# Nanobody mutations against an mRNA interferase

The target is an mRNA interferase from a bacterium of the candidate phyla.

Target sequence: MNDFDSWNILKQKIHARSSAFGLYANSGDVWIASLGQNIGVEQNGKGINFARPVLIVSKFNSQMVWVVPLSTKQKKVDFYFNFVDPYKQPNSLILAQLRLISTKRLKRKIYKLPKNQLDDIKNRLKTYL

Starting nanobody, numbered sequentially rather than by an antibody scheme: QVQLVESGGGSVQAGGSLRLSCAASGNISSIEVMGWFRQGPGKEREGVASILTGDDFTYYTDSVKGRFTISQDNAKNTIYLQMNSLKPEDTAMYFCAGLEDPNPYNMKPSEWNYWGRGTQVTVSS

Backbone model:
Amino acid sequence: MNDFDSWNILKQKIHARSSAFGLYANSGDVWIASLGQNIGVEQNGKGINFARPVLIVSKFNSQMVWVVPLSTKQKKVDFYFNFVDPYKQPNSLILAQLRLISTKRLKRKIYKLPKNQLDDIKNRLKTYL
Amino acid sequence: QVQLVESGGGSVQAGGSLRLSCAASGNISSIEVMGWFRQGPGKEREGVASILTGDDFTYYTDSVKGRFTISQDNAKNTIYLQMNSLKPEDTAMYFCAGLEDPNPYNMKPSEWNYWGRGTQVTVSS
């Protein structure tokens, strides 16, 4: 079974469940989320759960958030925001991969970024708009 | 139901390298994080490194950062620990472990669900 077929099965399960984390998810949070199997350069999740850490940049309501994915690789390109996480690990945000997700995709909160760092990230995102 | 089988342990001199492997088999679909723990003589089991099975997102404890590298081969359901610049204090029984909770920063042994039998690493000065 290829990753598209496997994701389609998991996607239907995710769609059918309630959004248990929608009330608890907030801007600045980093969560594990099921991003799925997507197209071309669009960010995929990996493994059987198609998951990847994401930063919640904006929360619109308990069902809908804008997120950017995290990577453990740091790069010197305009759309990478390199930082050190609260666990002293070098990380980056792939700002060009900003997207809407349903809070049904959220699996577990890992940590919350400091407010000033979140503000810096938002200011960088504004430069692309 | 879940089996985790470590290999690659042994004895090396300080400054040397070893590569550990852990093959996972059975009903592994619930495992969100794989990792390595170790237990030295007279010490409690402590975390070493972890990797998110859905992603190459990794975490390392401070004592091994820059010296150890965790990696995975999802096609073989296998994780690896490349151990470089080994020190006598790295001497321990090394355990492969699986975690159902998708939190690679969780290094609390009591919260991990599946365990291998361990492989001994001995680093002589």

All structures and effects on binding are computed estimates, and none has been measured.

## Aspartate 56 to glutamine, aspartate 101 to valine

The binder's Asp56, in CDR2, only brushes target Thr72, while Asp101, in CDR3, forms a salt bridge with target Arg108. Replacing both is predicted to be deleterious, and the starting design stays. The mutant cannot be placed reliably on the target. Loss of the salt bridge is a plausible cause, but the mutations are not tested separately.

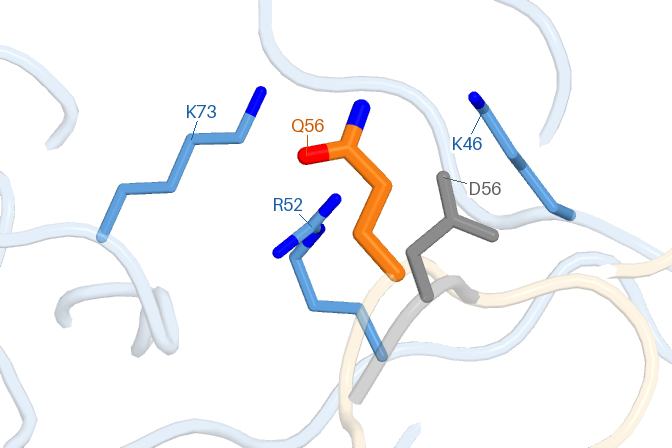
Aspartate 56 to glutamine near target Lys46, Arg52 and Lys73, with the old side chain gray, the new one orange and target residues blue. Dashes in these pictures mark polar contacts in a single prediction; the text goes by what most predictions agree on, which may be fewer bonds.

## Glycine 54 to valine

Gly54 in CDR2 makes a backbone-to-backbone hydrogen bond with target Lys46. With valine, the mutant scores below the starting design and is dropped. Its binding position is uncertain, possibly because a branched side chain fits poorly where the two backbones meet.

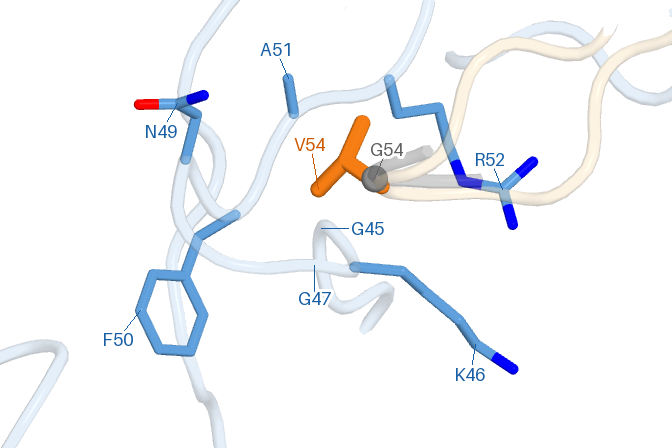
Glycine 54 to valine, laid onto the earlier pose beside target residues Gly45 to Gly47 and Asn49 to Arg52.

## Aspartate 55 to alanine

Asp55 in CDR2 lies against target Arg52 and forms a salt bridge with it. Alanine is predicted to be beneficial, giving a new best design so far. It only grazes target Lys46, Ala51 and Arg52. Elsewhere, binder Asn103 gains contact with target Ile110, and binder Glu32 loses its packing against target Asn49. These contacts do not clearly explain the gain, but the salt bridge appears dispensable.

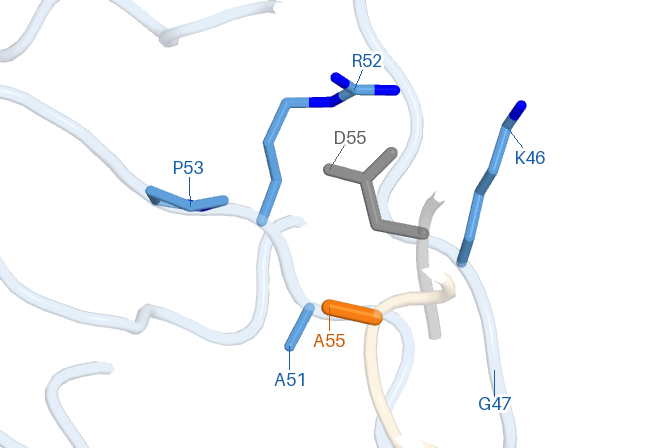
Aspartate 55 to alanine, with target Lys46, Ala51 and Arg52.

## Glycine 54 to serine

In the Ala55 design, Gly54 has only faint contact with target Lys46, Gly47 and Ala51. The modelled interface improves with serine, which is retained. Ser54 restores the backbone hydrogen bond to target Lys46, rests against Lys46 and Ala51, and hydrogen-bonds to the Ala51 backbone. Binder Glu32 and Ala55 settle against target Asn49 and Arg52, respectively, and binder Asp56 gains a salt bridge with target Lys46. Serine probably anchors the loop by offering a hydroxyl without valine's bulk.

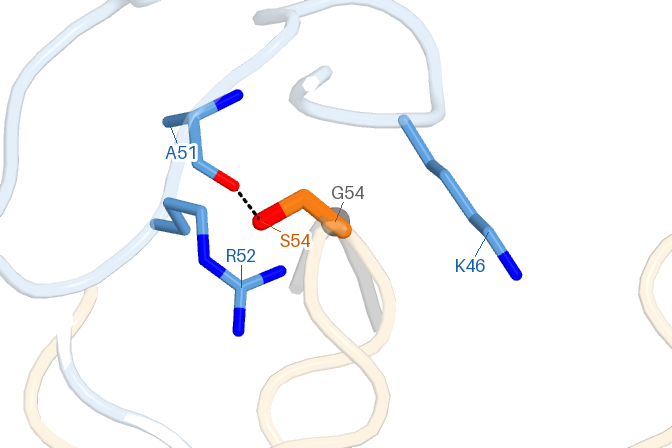
Glycine 54 to serine, with the old binder laid onto the new pose beside target Lys46, Ala51 and Arg52.

## Serine 29 to threonine, asparagine 103 to histidine

Ser29 in CDR1 skims target Ile48, and Asn103 in CDR3 lies against target Ile110. The double mutant comes out ahead in the prediction, and both mutations carry forward. Thr29 remains peripheral, whereas His103 contacts target Arg108 as well as Ile110. Binder Asp62 gains a salt bridge with target Lys88 and binder Tyr105 reaches target Gln89, although Glu32 again loses its packing against target Asn49. The histidine ring's broader surface may help, but its contribution is not isolated.

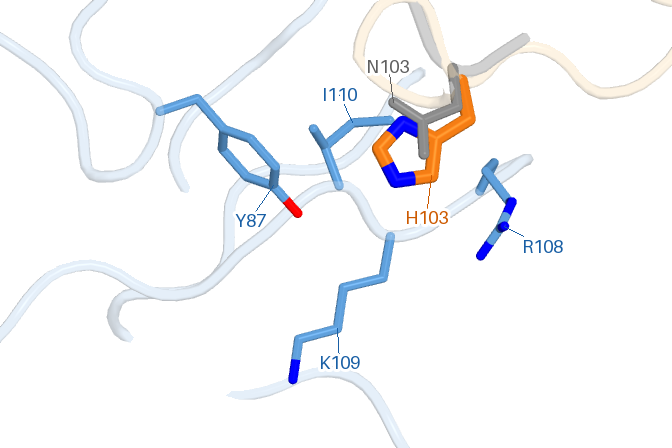
Asparagine 103 to histidine, with target Arg108 and Ile110.

## Glutamate 32 to tryptophan

Glu32 in CDR1 hydrogen-bonds to target Asn49 and forms a salt bridge with target Lys107. Tryptophan brings a predicted gain and joins the best design so far. Its ring covers target Asn49, Ala51 and Lys107, while binder Ala55 loses a backbone hydrogen bond to target Arg52. Burying this patch, which can include the lysine's hydrocarbon stem, seems to be worth more than pairing with its charge.

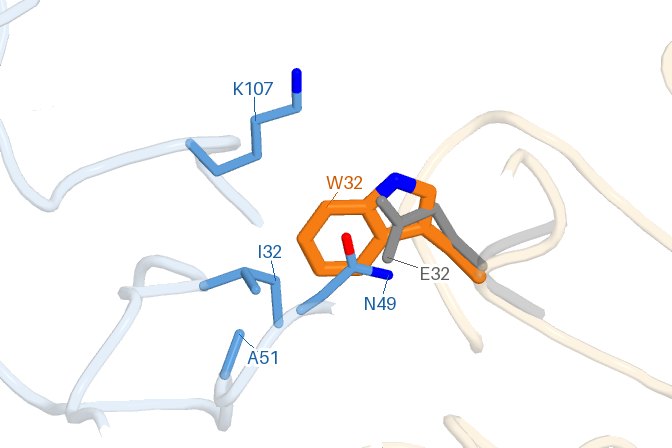
Glutamate 32 to tryptophan, with target Asn49, Ala51 and Lys107.

## Proline 102 to leucine, tyrosine 105 to histidine

In CDR3, Pro102 sits against target Ile32, Lys107 and Arg108. Tyr105 hydrogen-bonds to target Asp85 and also contacts Tyr87, Gln89 and Tyr111. The result is a large predicted loss, and neither mutation is kept. No dependable complex emerges. Leucine may loosen a loop that proline stiffens, and histidine may be too small for the tyrosine's site; either could be responsible.

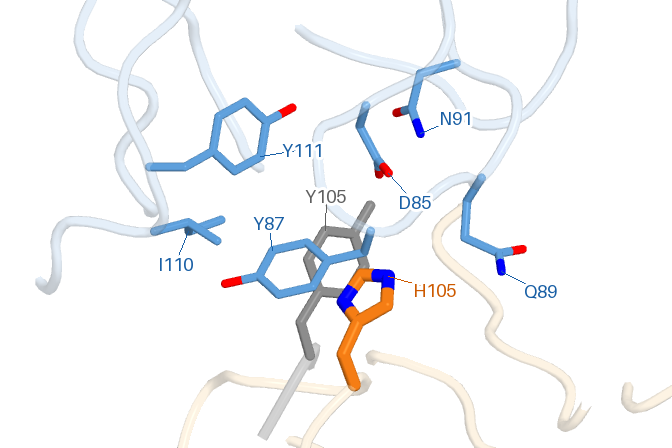
Tyrosine 105 to histidine, with target Asp85, Tyr87, Gln89 and Tyr111.

## Threonine 29 to isoleucine, serine 54 to proline

Thr29 now rests on target Ile48, and Ser54 hydrogen-bonds to the backbones of target Lys46 and Ala51. This mutant scores far below the best design so far and is discarded. Ile29 still contacts target Ile48. Pro54 keeps the Lys46 bond and touches Ala51, but no longer hydrogen-bonds to it. That missing bond and proline's constrained backbone are likely contributors, though isoleucine may share the blame.

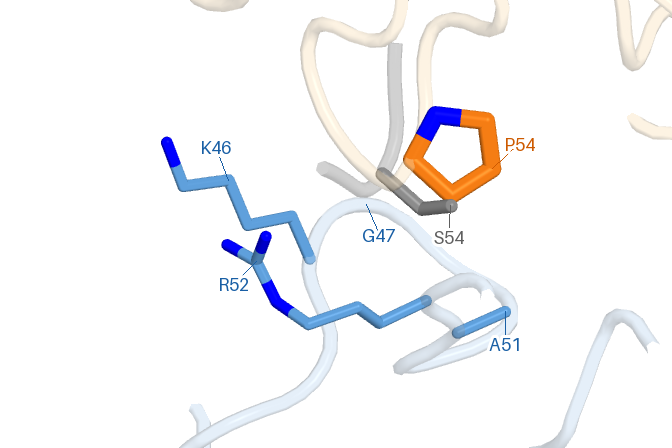
Serine 54 to proline, with target Lys46, Gly47, Ala51 and Arg52.

## Tryptophan 32 to tyrosine, phenylalanine 57 to tyrosine

Trp32 covers target Asn49, Ala51 and Lys107, while Phe57 in CDR2 nestles among target Pro53, Leu70, Ser71, Thr72 and Asn91. The pair of tyrosines comes out behind in the prediction and is not adopted. Tyr32 gains a hydrogen bond to target Lys107 but loses Ala51. Tyr57 keeps the phenylalanine's contacts and adds a hydrogen bond to target Asn91. The new bonds may not offset reduced coverage at position 32 or the cost of burying a hydroxyl at 57.

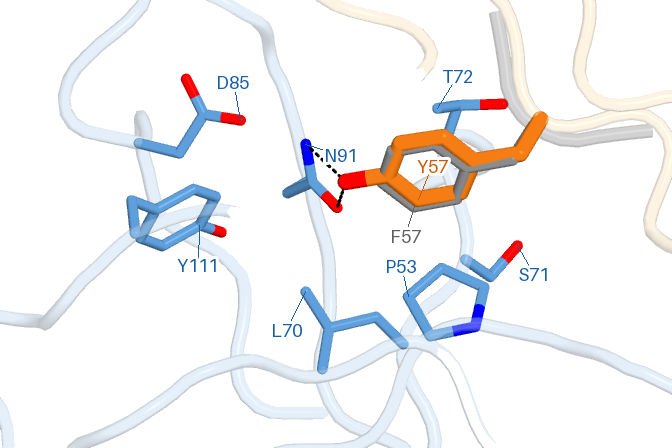
Phenylalanine 57 to tyrosine, with target Pro53, Leu70, Ser71, Thr72 and Asn91.

## Threonine 58 to serine, tyrosine 59 to aspartate

In CDR2, Thr58 lightly touches target Thr72 and Gln89, and Tyr59 leans on target Gln89. The modelled interface deteriorates sharply, so both original residues stay. The prediction offers no trustworthy arrangement of the mutant complex. Exchanging a ring for a short, charged side chain is the more drastic change and the likelier cause, although this remains an inference.

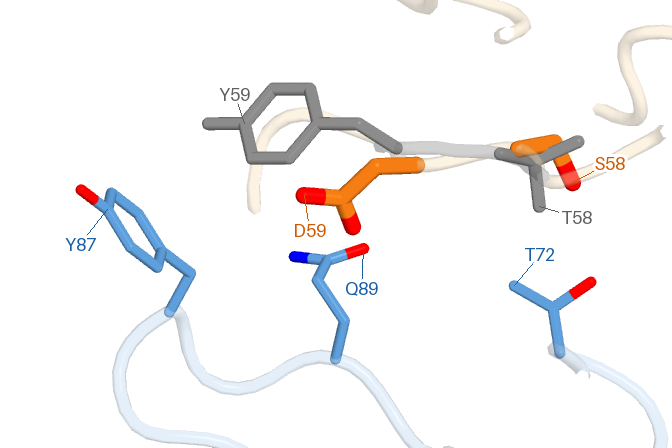
Threonine 58 to serine and tyrosine 59 to aspartate, laid onto the earlier pose with target Thr72, Tyr87 and Gln89.

## Tyrosine 105 to leucine

Tyr105 hydrogen-bonds to target Asp85 and lies against Asp85, Tyr87, Gln89 and Tyr111. Leucine is predicted to be strongly deleterious and is rejected. It contacts target Tyr87, Ile110 and Tyr111, and binder Tyr59 gains contact with target Tyr87, but the Asp85 bond disappears. Hydrophobic contact alone appears insufficient at a site that offers both aromatic neighbours and a hydrogen-bond acceptor.

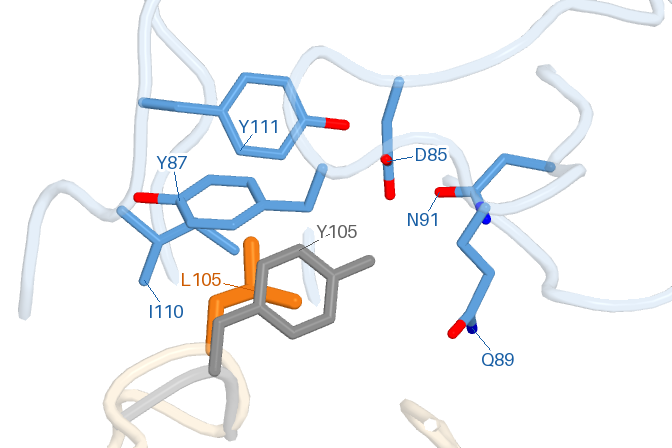
Tyrosine 105 to leucine, with target Asp85, Tyr87, Ile110 and Tyr111.

## Tyrosine 59 to isoleucine, tyrosine 105 to tryptophan

Tyr59 contacts target Gln89, and Tyr105 links target Asp85 with Tyr87, Gln89 and Tyr111. The mutant scores above the best design so far and replaces it. Ile59 maintains the Gln89 contact. Trp105 preserves the hydrogen bond to target Asp85 and spreads over Pro53, Tyr87, Ile110 and Tyr111. A larger ring that still donates a hydrogen bond plausibly suits this site, but the gain belongs to the pair.

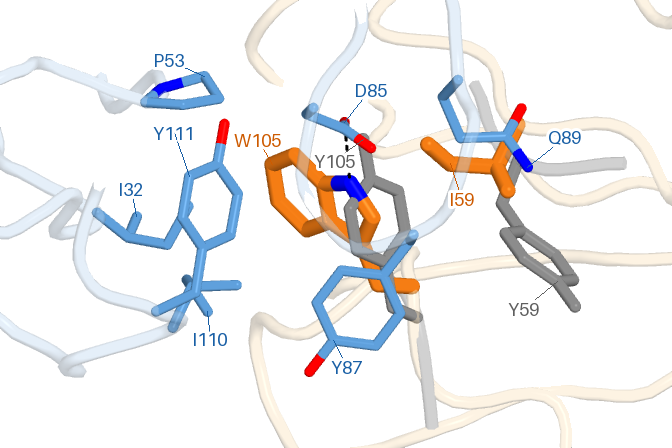
Tyrosine 59 to isoleucine and tyrosine 105 to tryptophan, with target Pro53, Asp85, Tyr87, Gln89, Ile110 and Tyr111.

## Tryptophan 32 to tyrosine, tryptophan 105 to tyrosine

Trp32 spans target Asn49, Ala51 and Lys107, while Trp105 bonds to target Asp85 and contacts Pro53, Tyr87, Ile110 and Tyr111. Changing both gives a predicted loss, so the tryptophans remain. Tyr32 again trades target Ala51 for a hydrogen bond to Lys107. Tyr105 holds target Asp85 but misses Pro53, and binder Phe57 loses target Asn91. Smaller rings may cover these sites less well, though neither mutation is isolated.

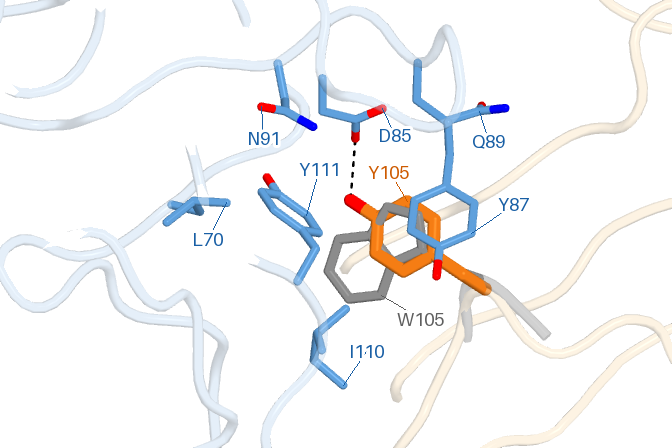
Tryptophan 105 to tyrosine, with target Asp85, Tyr87, Ile110 and Tyr111.

## Serine 54 to lysine, phenylalanine 57 to methionine

Ser54 ties CDR2 to the backbones of target Lys46 and Ala51, and Phe57 occupies the site around target Pro53 and Leu70. This combination comes out far behind in the prediction and is set aside. Its placement on the target is unresolved. Lysine may crowd the loop and add positive charge near target Lys46 and Arg52, while flexible methionine may substitute poorly for a flat ring.

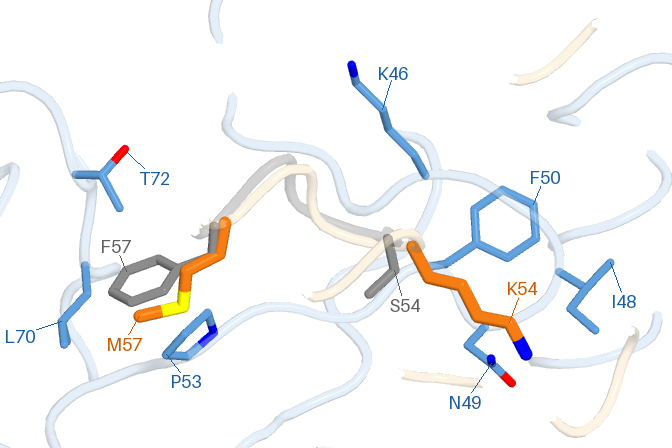
Serine 54 to lysine and phenylalanine 57 to methionine, laid onto the earlier pose with target Lys46, Pro53, Leu70 and Thr72.

## Phenylalanine 57 to tryptophan

Phe57 contacts target Pro53, Leu70, Ser71, Thr72 and Asn91. Tryptophan causes a large predicted loss, and phenylalanine is kept. The binder shifts, leaving Trp57 only glancing contacts with target Thr72, Asp85 and Ile110. CDR1 gains contacts with target Ile32, Ile48 and Asn49, but binder Leu52 loses target Pro53, and Ser54 loses its hydrogen bonds to target Lys46 and Ala51. The larger ring probably does not fit and displaces CDR2.

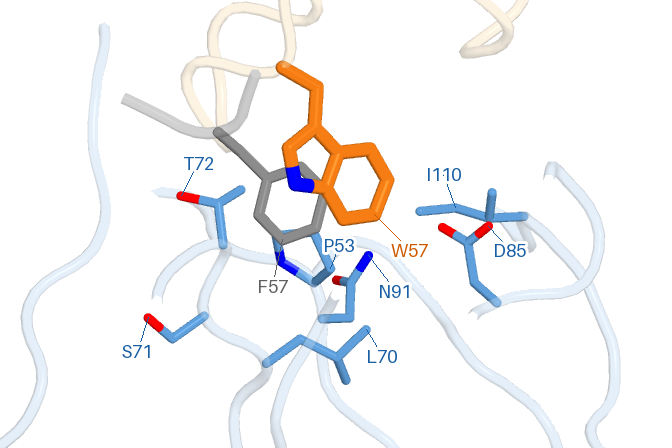
Phenylalanine 57 to tryptophan, with target Pro53, Leu70, Thr72, Asp85 and Ile110.

## Tryptophan 105 to arginine

Trp105 bonds to target Asp85 amid Pro53, Tyr87, Ile110 and Tyr111. With arginine, the modelled interface deteriorates greatly, and the mutant is dropped. No reliable binding mode is found. Although arginine could in principle pair with target Asp85, its charge and flexibility probably suit the hydrophobic surroundings poorly.

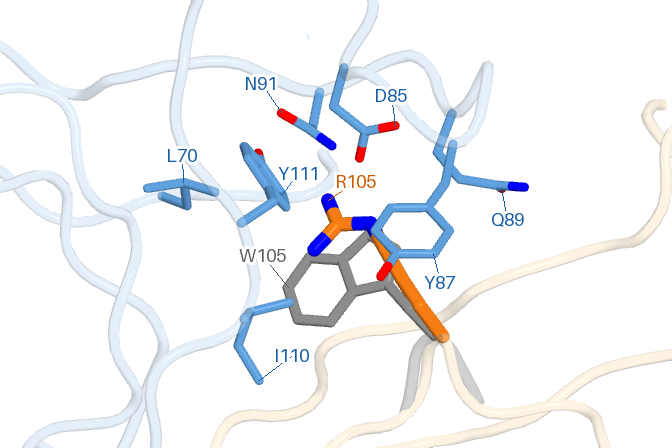
Tryptophan 105 to arginine, laid onto the earlier pose with target Asp85, Tyr87, Ile110 and Tyr111.

## Isoleucine 59 to leucine

Ile59 rests against target Gln89. Leucine is predicted to be highly deleterious, so isoleucine stays. The mutant's orientation on the target is uncertain. The contacts do not explain so large an effect from an isomer, especially as tyrosine is also accommodated here.

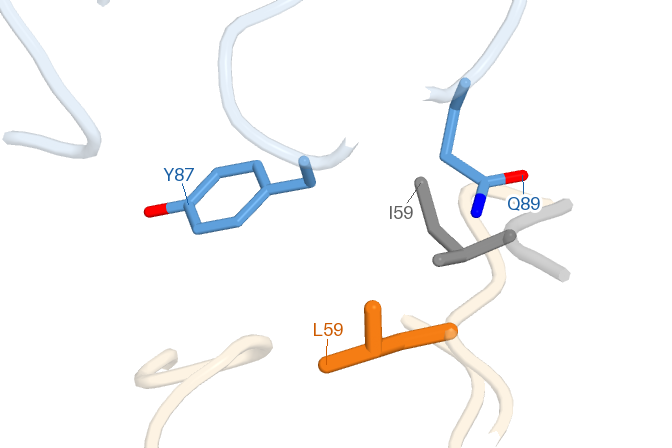
Isoleucine 59 to leucine, with target Tyr87 and Gln89.

## The resulting design

The best design overall carries Thr29, Trp32, Ser54, Ala55, Ile59, His103 and Trp105. It scores far above the starting nanobody in the prediction, and its interface is modelled with confidence.

Final sequence: QVQLVESGGGSVQAGGSLRLSCAASGNITSIWVMGWFRQGPGKEREGVASILTSADFTIYTDSVKGRFTISQDNAKNTIYLQMNSLKPEDTAMYFCAGLEDPHPWNMKPSEWNYWGRGTQVTVSS

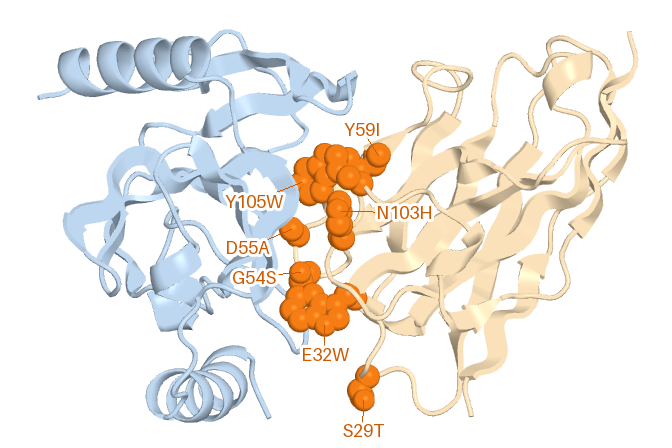
The whole final complex, with the target pale blue, the binder pale orange and side chains that differ from the start as orange spheres.

## What the predictions favor for this target

The predictions favor aromatic side chains sized to their sites. Binder position 105 suits a large ring, tryptophan or tyrosine, that hydrogen-bonds to target Asp85 while contacting Tyr87 and Tyr111. Position 57 suits phenylalanine against target Pro53 and Leu70, and position 32 suits tryptophan across target Asn49, Ala51 and Lys107. Position 54 calls for a small residue, preferably serine, to engage the backbones of target Lys46 and Ala51.

Around these anchors, the favored design keeps binder Asp101, Pro102 and His103 against target Arg108, with His103 also reaching target Ile110. Binder Ile59 and the backbone of framework Tyr60 hold target Gln89, and binder Asp56 pairs with target Lys46. Salt bridges are not always worth preserving, since replacing those at binder positions 32 and 55 brings predicted gains.

The mutations to avoid, on evidence from single mutants, are valine at 54, tryptophan at 57, leucine at 59, and leucine or arginine at 105. Proline or lysine at 54, aspartate at 59, tyrosine at 32, and the loss of Asp101 or Pro102 are also disfavored, though only as parts of double mutants.